The target was an RCK C-terminal domain-containing protein from Actinomycetota.

Target sequence: MDVSEVLLPGVGLRYEFTNHEGHLIGVVARRTGDFEVVVYGDDDSDEAWPVFRLNEEEAETLAQILGAPRIAERFADLTREVPGLESGRVELPAGSVYADRPLGHTRARTRTGASVVAIVRGEEVIASPGPQEVLRAGDVLVVIGTDRGITDVVRLLRG

Starting minibinder sequence: SASIIAYDDDGNRRRFPRSNPAALLQFMLDRYEREYDAGRISRDTFLRLLAETGVLLRVVRDYFRRRDDDDDW

Structure prediction before any mutation:
Amino acid sequence: MDVSEVLLPGVGLRYEFTNHEGHLIGVVARRTGDFEVVVYGDDDSDEAWPVFRLNEEEAETLAQILGAPRIAERFADLTREVPGLESGRVELPAGSVYADRPLGHTRARTRTGASVVAIVRGEEVIASPGPQEVLRAGDVLVVIGTDRGITDVVRLLRG
Amino acid sequence: SASIIAYDDDGNRRRFPRSNPAALLQFMLDRYEREYDAGRISRDTFLRLLAETGVLLRVVRDYFRRRDDDDDW
Repeated sequence: MDVSEVLLPGVGLRYEFTNHEGHLIGVVARRTGDFEVVVYGDDDSDEAWPVFRLNEEEAETLAQILGAPRIAERFADLTREVPGLESGRVELPAGSVYADRPLGHTRARTRTGASVVAIVRGEEVIASPGPQEVLRAGDVLVVIGTDRGITDVVRLLRG
Repeated sequence: SASIIAYDDDGNRRRFPRSNPAALLQFMLDRYEREYDAGRISRDTFLRLLAETGVLLRVVRDYFRRRDDDDDW
């Protein structure tokens, strides 16, 4: 597939390509960061039919959505290489000796083989927390490991 | 709305909407790739972190979906 590029002085760049159905698609990338997607008529006319406009943030979102199947494919390949990996949610109980202490004080990975990969706290999720992340009662720890390792984390956090 | 917090290379907090998990996934993959290319993590560690990131995204998505369905008040 060939993509042509045309400079639009004072405006930005226009990219053009023909899709598999034979439609000529135009994408105008403006200097302001905005994008406009158009389709040209079937008879090779100069008429362009606007389809939509995106601001810079919307264009980033669309690019991620369009790329998501490829990312998911890479992801499935990687998780296939780690078969039997289970997940669990473990709530830190009120009264746990680890409440108000850094995650590293649990030594959970060393003691159980399981990894804490997220902490759910109210409306926030802390992804990939470091050992210095302070735990609070009521936190829901997302744990990855064997069924036994996850069970061991529950016992560990209870005291 | 609910958000996912991750830390960049400088330790600054970055917020990601849970409605766009691909953004968080790409951020985490890029960071781990940089760590691997720099030799700061092994290949085995890199592959493990990638696998953990994927499971994390699925579990977090399911957690908030369940909460949204239960939140009637």

All structures and mutation effects described here were inferred from computer predictions, not measured.

## Trial 1: I5R and A51P

The binder mutations I5R, in the first strand, and A51P, in the second helix, together weakened the modelled interaction. Neither the starting design nor this variant could be placed reliably on the target, so contacts offered no explanation. Proline tends to disrupt helices, but its effect could not be separated from that of the arginine. The starting sequence remained the working design.

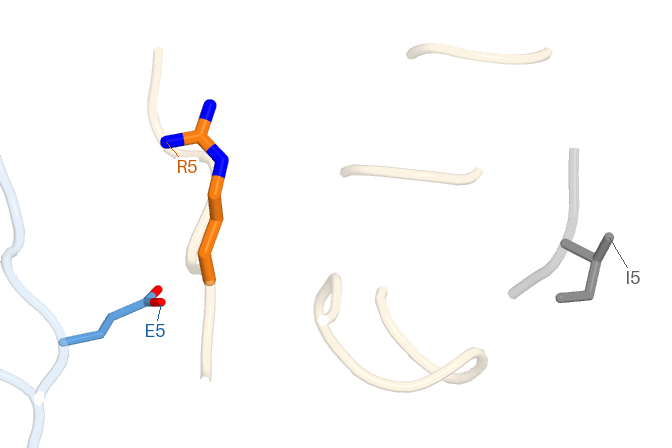
I5R near target Glu5, with the old binder laid onto the new pose, the old side chain in gray, the new one in orange and the target residue in blue. These views use one predicted model apiece and draw its polar contacts as dashes; the text goes by what most predictions agree on, which may be fewer bonds.

## Trial 2: F64A

F64A, late in the binder's second helix, left predicted binding about the same. The binder's placement was uncertain with either residue, so removing the aromatic ring revealed little about its role. Phe64 was kept.

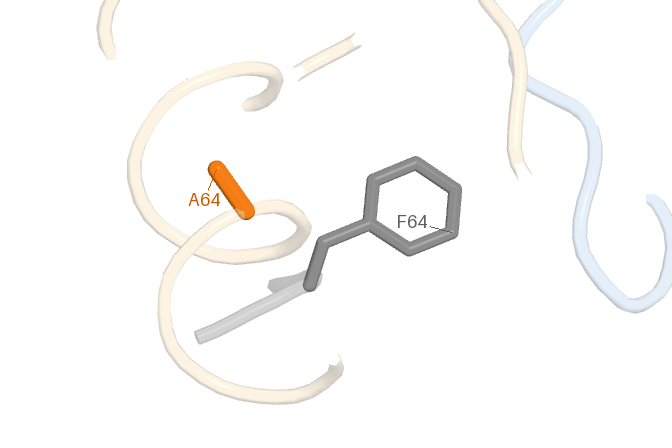
F64A, with the old binder laid onto the new pose and no target residue near enough to be drawn.

## Trial 3: I5G

With I5G, the modelled interaction got weaker. There was still no dependable pose from which to read contacts. Glycine is flexible and generally suits a strand less well than isoleucine does, so it may have loosened the binder's first strand. The mutation was dropped.

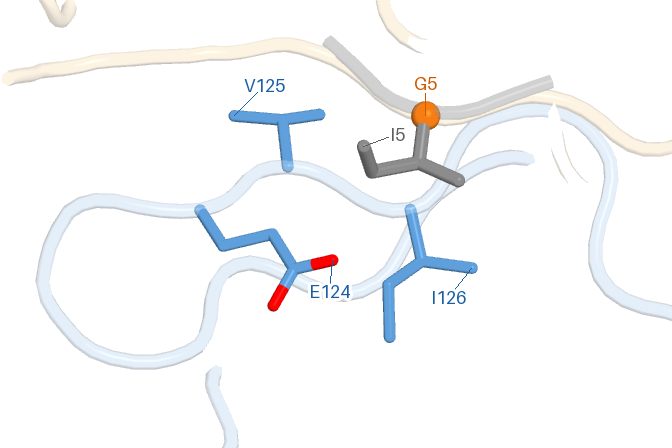
I5G beside target Glu124, Val125 and Ile126.

## Trial 4: V60L

V60L, in the second helix, was predicted to strengthen binding greatly, and the variant became the working design. For the first time the binder took up a well-defined position, with its Leu60 just grazing target Val125.

So light a contact hardly explained so large a gain. Leucine reaches farther than valine and is more at home in a helix, so it may have helped the whole helix settle against the target.

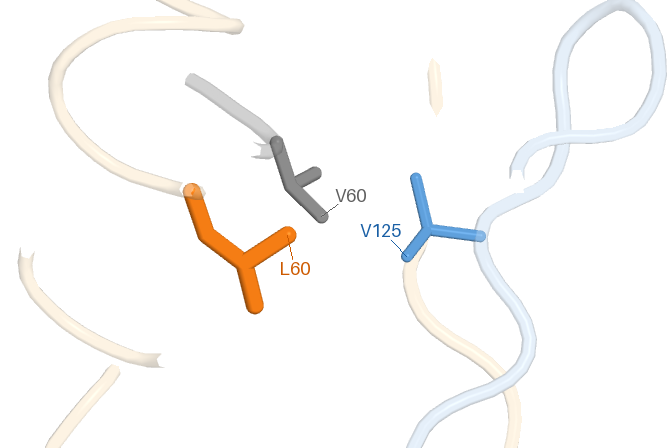
V60L beside target Val125.

## Trial 5: Y63L

Y63L, one turn farther along the same helix, weakened predicted binding and was not kept. Binder Tyr63 had rested against target Val120, whereas leucine only skimmed Val120 and Val125. Elsewhere, binder Leu25 gained packing with target Ile71, and binder Leu50 with target Phe75, without making up the difference. The broad aromatic ring probably covered this valine surface better than the shorter leucine could.

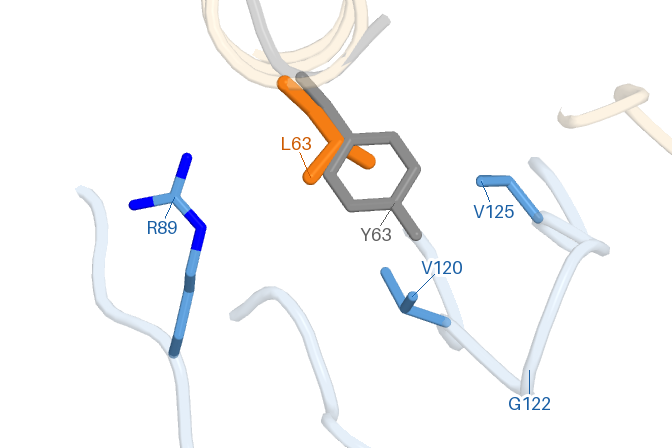
Y63L with target Arg89, Val120, Gly122 and Val125.

## Trial 6: G54P

The modelled interaction became much weaker with G54P, in the middle of the second helix. Binder Gly54 had lain lightly against Phe75, Ala76 and Thr79 on a target helix. Proline pressed against Phe75, and binder Glu52 gained contact with target Val117, but binder Pro21 lost its packing with target Ala68 and Ala72, as did binder Val55 with target Leu85.

Proline cannot donate the backbone hydrogen bond that a helix needs, and these scattered losses suggested a distortion that shifted the binder. Gly54 stayed.

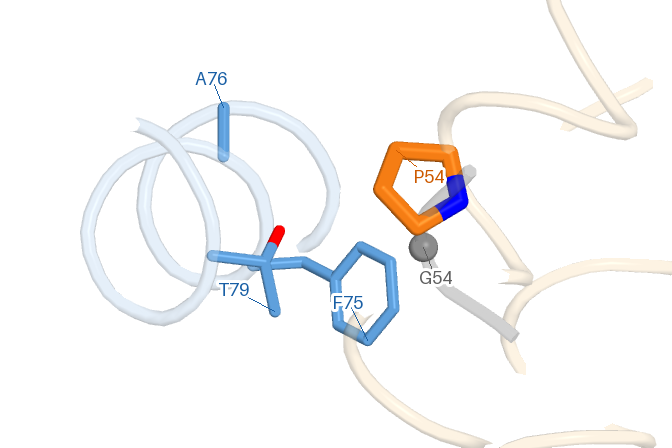
G54P facing target Phe75, Ala76 and Thr79.

## Trial 7: I5R

Tried alone on the working design, I5R was predicted to weaken binding. Binder Ile5 had leaned on target Glu124 while its backbone hydrogen-bonded to those of target Val125 and Ala127, pairing the two strands. Arginine preserved all of this, adding contact with target Ile126 and a salt bridge to Glu124.

However, binder Arg13 lost its own bridge to Glu124, so the new arginine may simply have displaced an existing partner. The bridge from binder Glu52 to target Arg109 also disappeared. Despite some new packing elsewhere, the mutation was set aside.

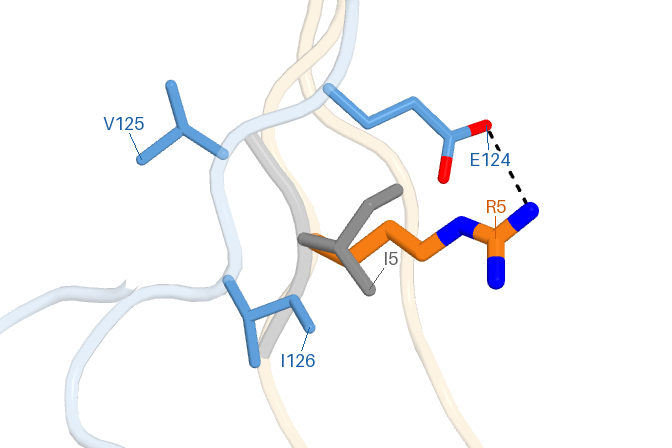
I5R alongside target Glu124, Val125 and Ile126.

## Trial 8: L50P

L50P, in the second helix, made the modelled interaction far weaker. Binder Leu50 had only brushed target Phe75, and proline lay against target Leu78 instead. Binder Leu25 picked up target Ile71, but binder Pro21, Thr53 and Val55 lost their packing with target Ala72, Phe75 and Leu85, respectively. As at position 54, the likely cause was a disturbed helix, and the proline was discarded.

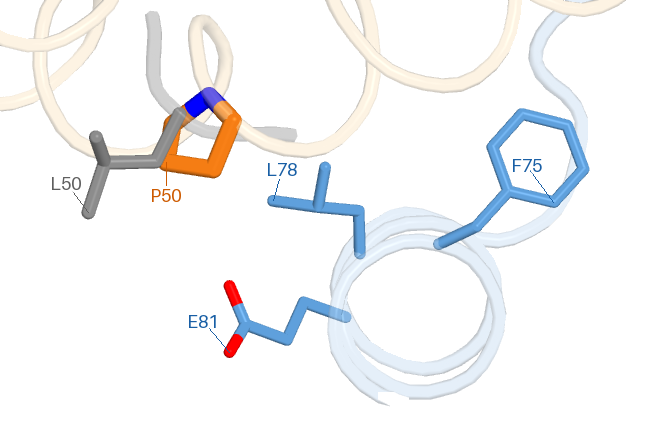
L50P with target Phe75, Leu78 and Glu81.

## Trial 9: R31L and R66Y

Combining R31L in the first helix with R66Y in the second sharply weakened predicted binding. Binder Arg31 had hydrogen-bonded to target Ser128, while binder Arg66 had sat near another positive charge, target Arg89. After the change, the binder no longer had a reliable pose.

A leucine side chain cannot make that hydrogen bond, and any relief of repulsion at position 66 apparently did not compensate. Either mutation could have been responsible, and neither was kept.

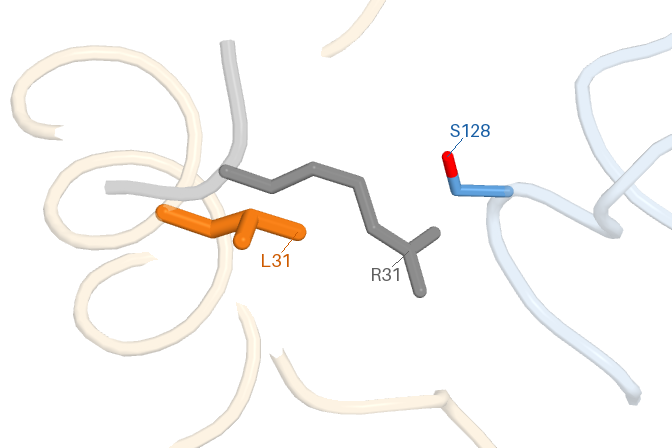
R31L next to target Ser128.

## Trial 10: I5Y and R67K

Together, I5Y and R67K made the modelled interaction stronger, and both entered the working design. Binder Tyr5 kept the contact with target Glu124 and the backbone pairing with Val125 and Ala127. In the second helix, Lys67 retained the salt bridge that arginine had made to target Glu123.

The differences lay elsewhere. Binder Arg58 gained a hydrogen bond to the backbone of target Thr79 and packing with Arg80, and binder Trp73 gained a backbone hydrogen bond to target Arg89, while binder Pro21 lost target Ala68. The binder may have seated itself a little differently, but neither mutation could be credited alone.

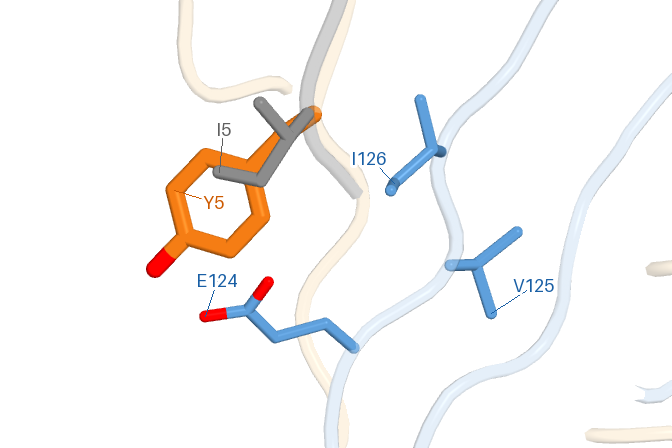
I5Y beside target Glu124, Val125 and Ile126.

## Trial 11: G54P

On the updated working design, G54P was predicted to weaken binding severely and was again rejected. Binder Gly54 had still been in light contact with target Phe75, Ala76 and Thr79, but with proline the binder could not be placed with any certainty. A second loss on a different background supported the idea that this stretch needed a regular helix.

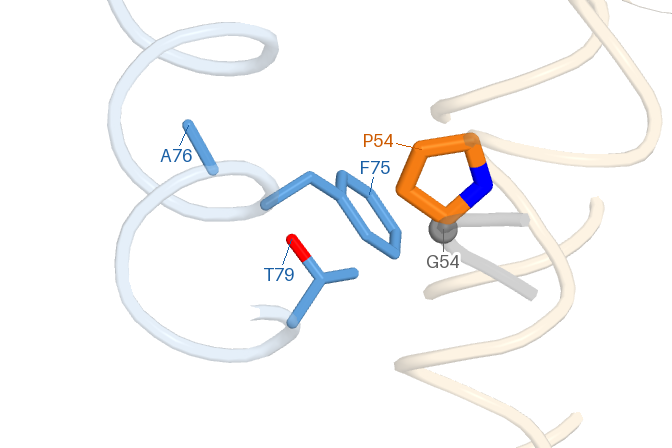
G54P with target Phe75, Ala76 and Thr79.

## Trial 12: Y5L and Y63L

The pair Y5L and Y63L left the modelled interaction much weaker. Binder Leu5 maintained the strand pairing, but its side chain lay against target Ile126 instead of Glu124. Binder Tyr63 had packed against target Val120 and Val125, whereas Leu63 made only glancing contact with them and with Arg89.

Binder Arg15 replaced Arg13 as the salt-bridge partner of target Glu124. Among other shifts, binder Leu24 lost its packing with target Ala127, and binder Arg48 its hydrogen bond to the backbone of target Gly113. The trial could not apportion the loss, and both tyrosines stayed.

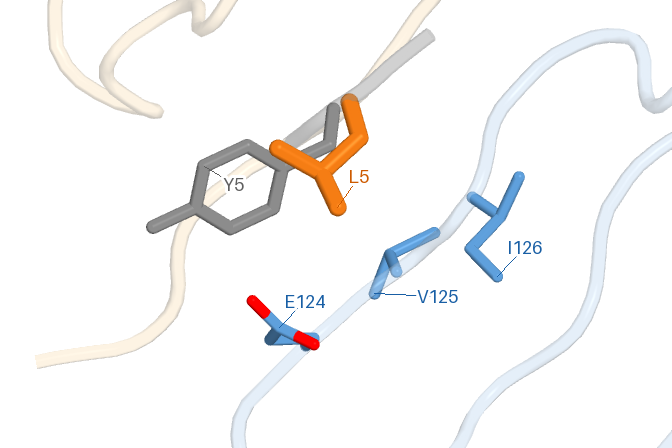
Y5L near target Glu124, Val125 and Ile126.

## Trial 13: Y63L

Y63L by itself weakened predicted binding by a large margin and was dropped. The tyrosine's packing with target Val120 and Val125 gave way to faint contact with Arg89 and Val120. Farther up the helix, binder Val55 lost a backbone hydrogen bond to target Thr79, Leu57 its packing with target Ala72, and Arg61 its salt bridge to target Asp77.

The ring thus appeared to help anchor the whole helix. Its removal could have accounted for the previous result, leaving the effect of Y5L unknown.

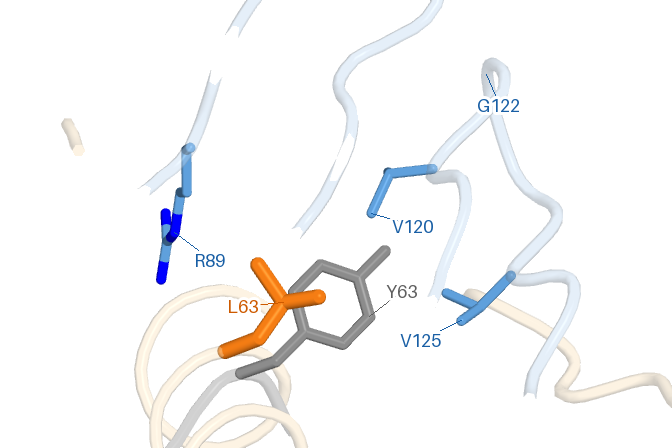
Y63L among target Arg89, Val120, Gly122 and Val125.

## Trial 14: D9A

With D9A, in the loop between the binder's strands, the modelled interaction got far weaker. Neither aspartate nor alanine touched the target consistently, so direct contacts did not explain the result.

Aspartate often stabilizes tight turns, and its removal may have altered the hairpin and the binder's seating. Consistent with that, binder Arg48, Val55 and Arg58 lost hydrogen bonds to target Gly113, Thr79 and Ala76, respectively, while new contacts appeared, including one from binder Tyr7 to target Glu133. Asp9 was retained.

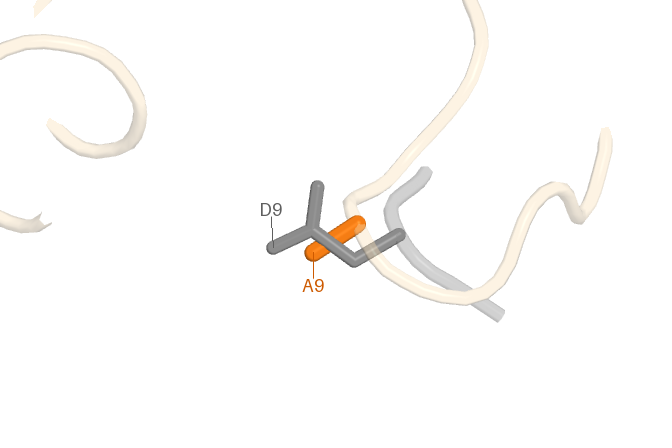
D9A, with the old binder laid onto the new pose and no target residue close enough to show.

## Trial 15: V55I

V55I, in the second helix, was predicted to strengthen binding and was carried forward. Like valine, binder Ile55 nestled against target Leu85 and Ile144. The backbone hydrogen bond to target Thr79 was lost, but binder Ala51 gained packing with target Val82. Isoleucine's extra carbon plausibly filled this hydrophobic patch more completely while keeping a similar branched shape.

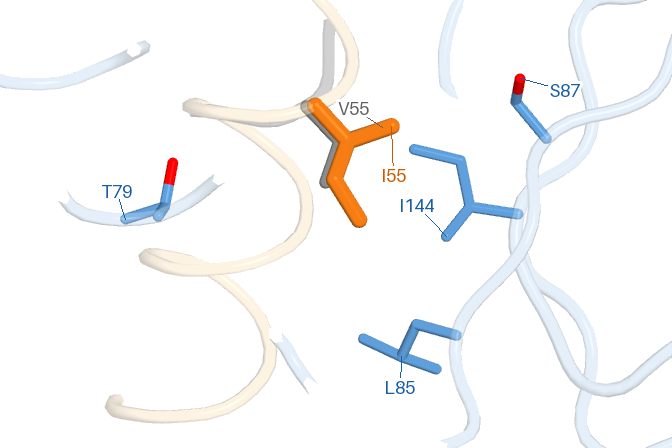
V55I with target Thr79, Leu85, Ser87 and Ile144.

## Trial 16: A51K

A51K, a turn earlier in that helix, made the modelled interaction much weaker and was not adopted. Lysine still touched target Val82, as alanine had. However, binder Arg48 and Val59 lost their packing with target Leu85 and Val142, respectively, and binder Arg61 lost its salt bridge to target Glu73. A long, charged side chain probably fitted poorly in this close, nonpolar spot and nudged the helix aside.

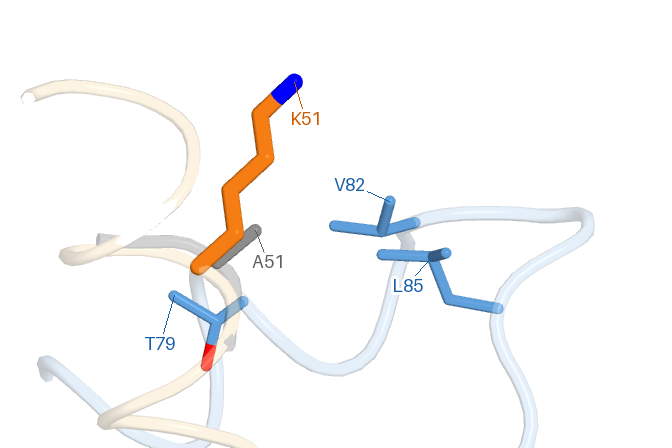
A51K facing target Thr79, Val82 and Leu85.

## The resulting design

The best design carried I5Y, V55I, V60L and R67K. Its interface was confidently predicted, and its modelled interaction was far stronger than that of the starting design.

Final sequence: SASIYAYDDDGNRRRFPRSNPAALLQFMLDRYEREYDAGRISRDTFLRLLAETGILLRVLRDYFRRKDDDDDW

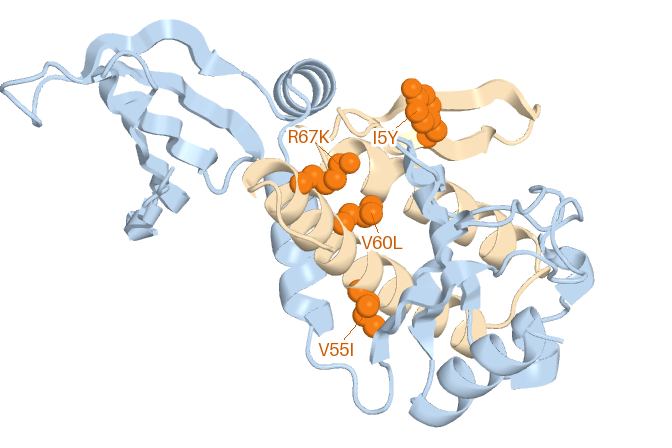
The whole final complex, with the target in pale blue, the binder in pale orange and the side chains that differ from the start as orange spheres.

## What the predictions favored

The predictions favored an unbroken second helix presenting nonpolar side chains to the target. Small Ala51 suited target Val82, isoleucine at 55 suited target Leu85 and Ile144, and leucine at 60 suited target Val125. Tyrosine at 63 did better than leucine over target Val120 and Val125. Binder Leu25, Leu29, Leu50 and Thr53 gathered around target Phe75, and binder Trp73 covered target Arg89, Val120, Val140 and Val142, though most of these positions were never varied.

The binder's first strand paired with the target's backbone through Ser3 and Tyr5. Tyrosine at 5 was favored in combination with lysine at 67, while glycine and arginine each did worse than isoleucine. Salt bridges ringed the interface, joining binder Arg13 to target Glu124, Glu52 to Arg109, Arg61 to Glu73 and Asp77, Asp62 to Arg89, and Lys67 to Glu123.

The predictions disfavored proline within the second helix, lysine at 51, and the joint replacement of Arg31 and Arg66 with leucine and tyrosine. They also favored keeping Asp9, despite its lack of steady target contact. The single mutations that improved predicted binding each added just one carbon to a valine facing a hydrophobic part of the target.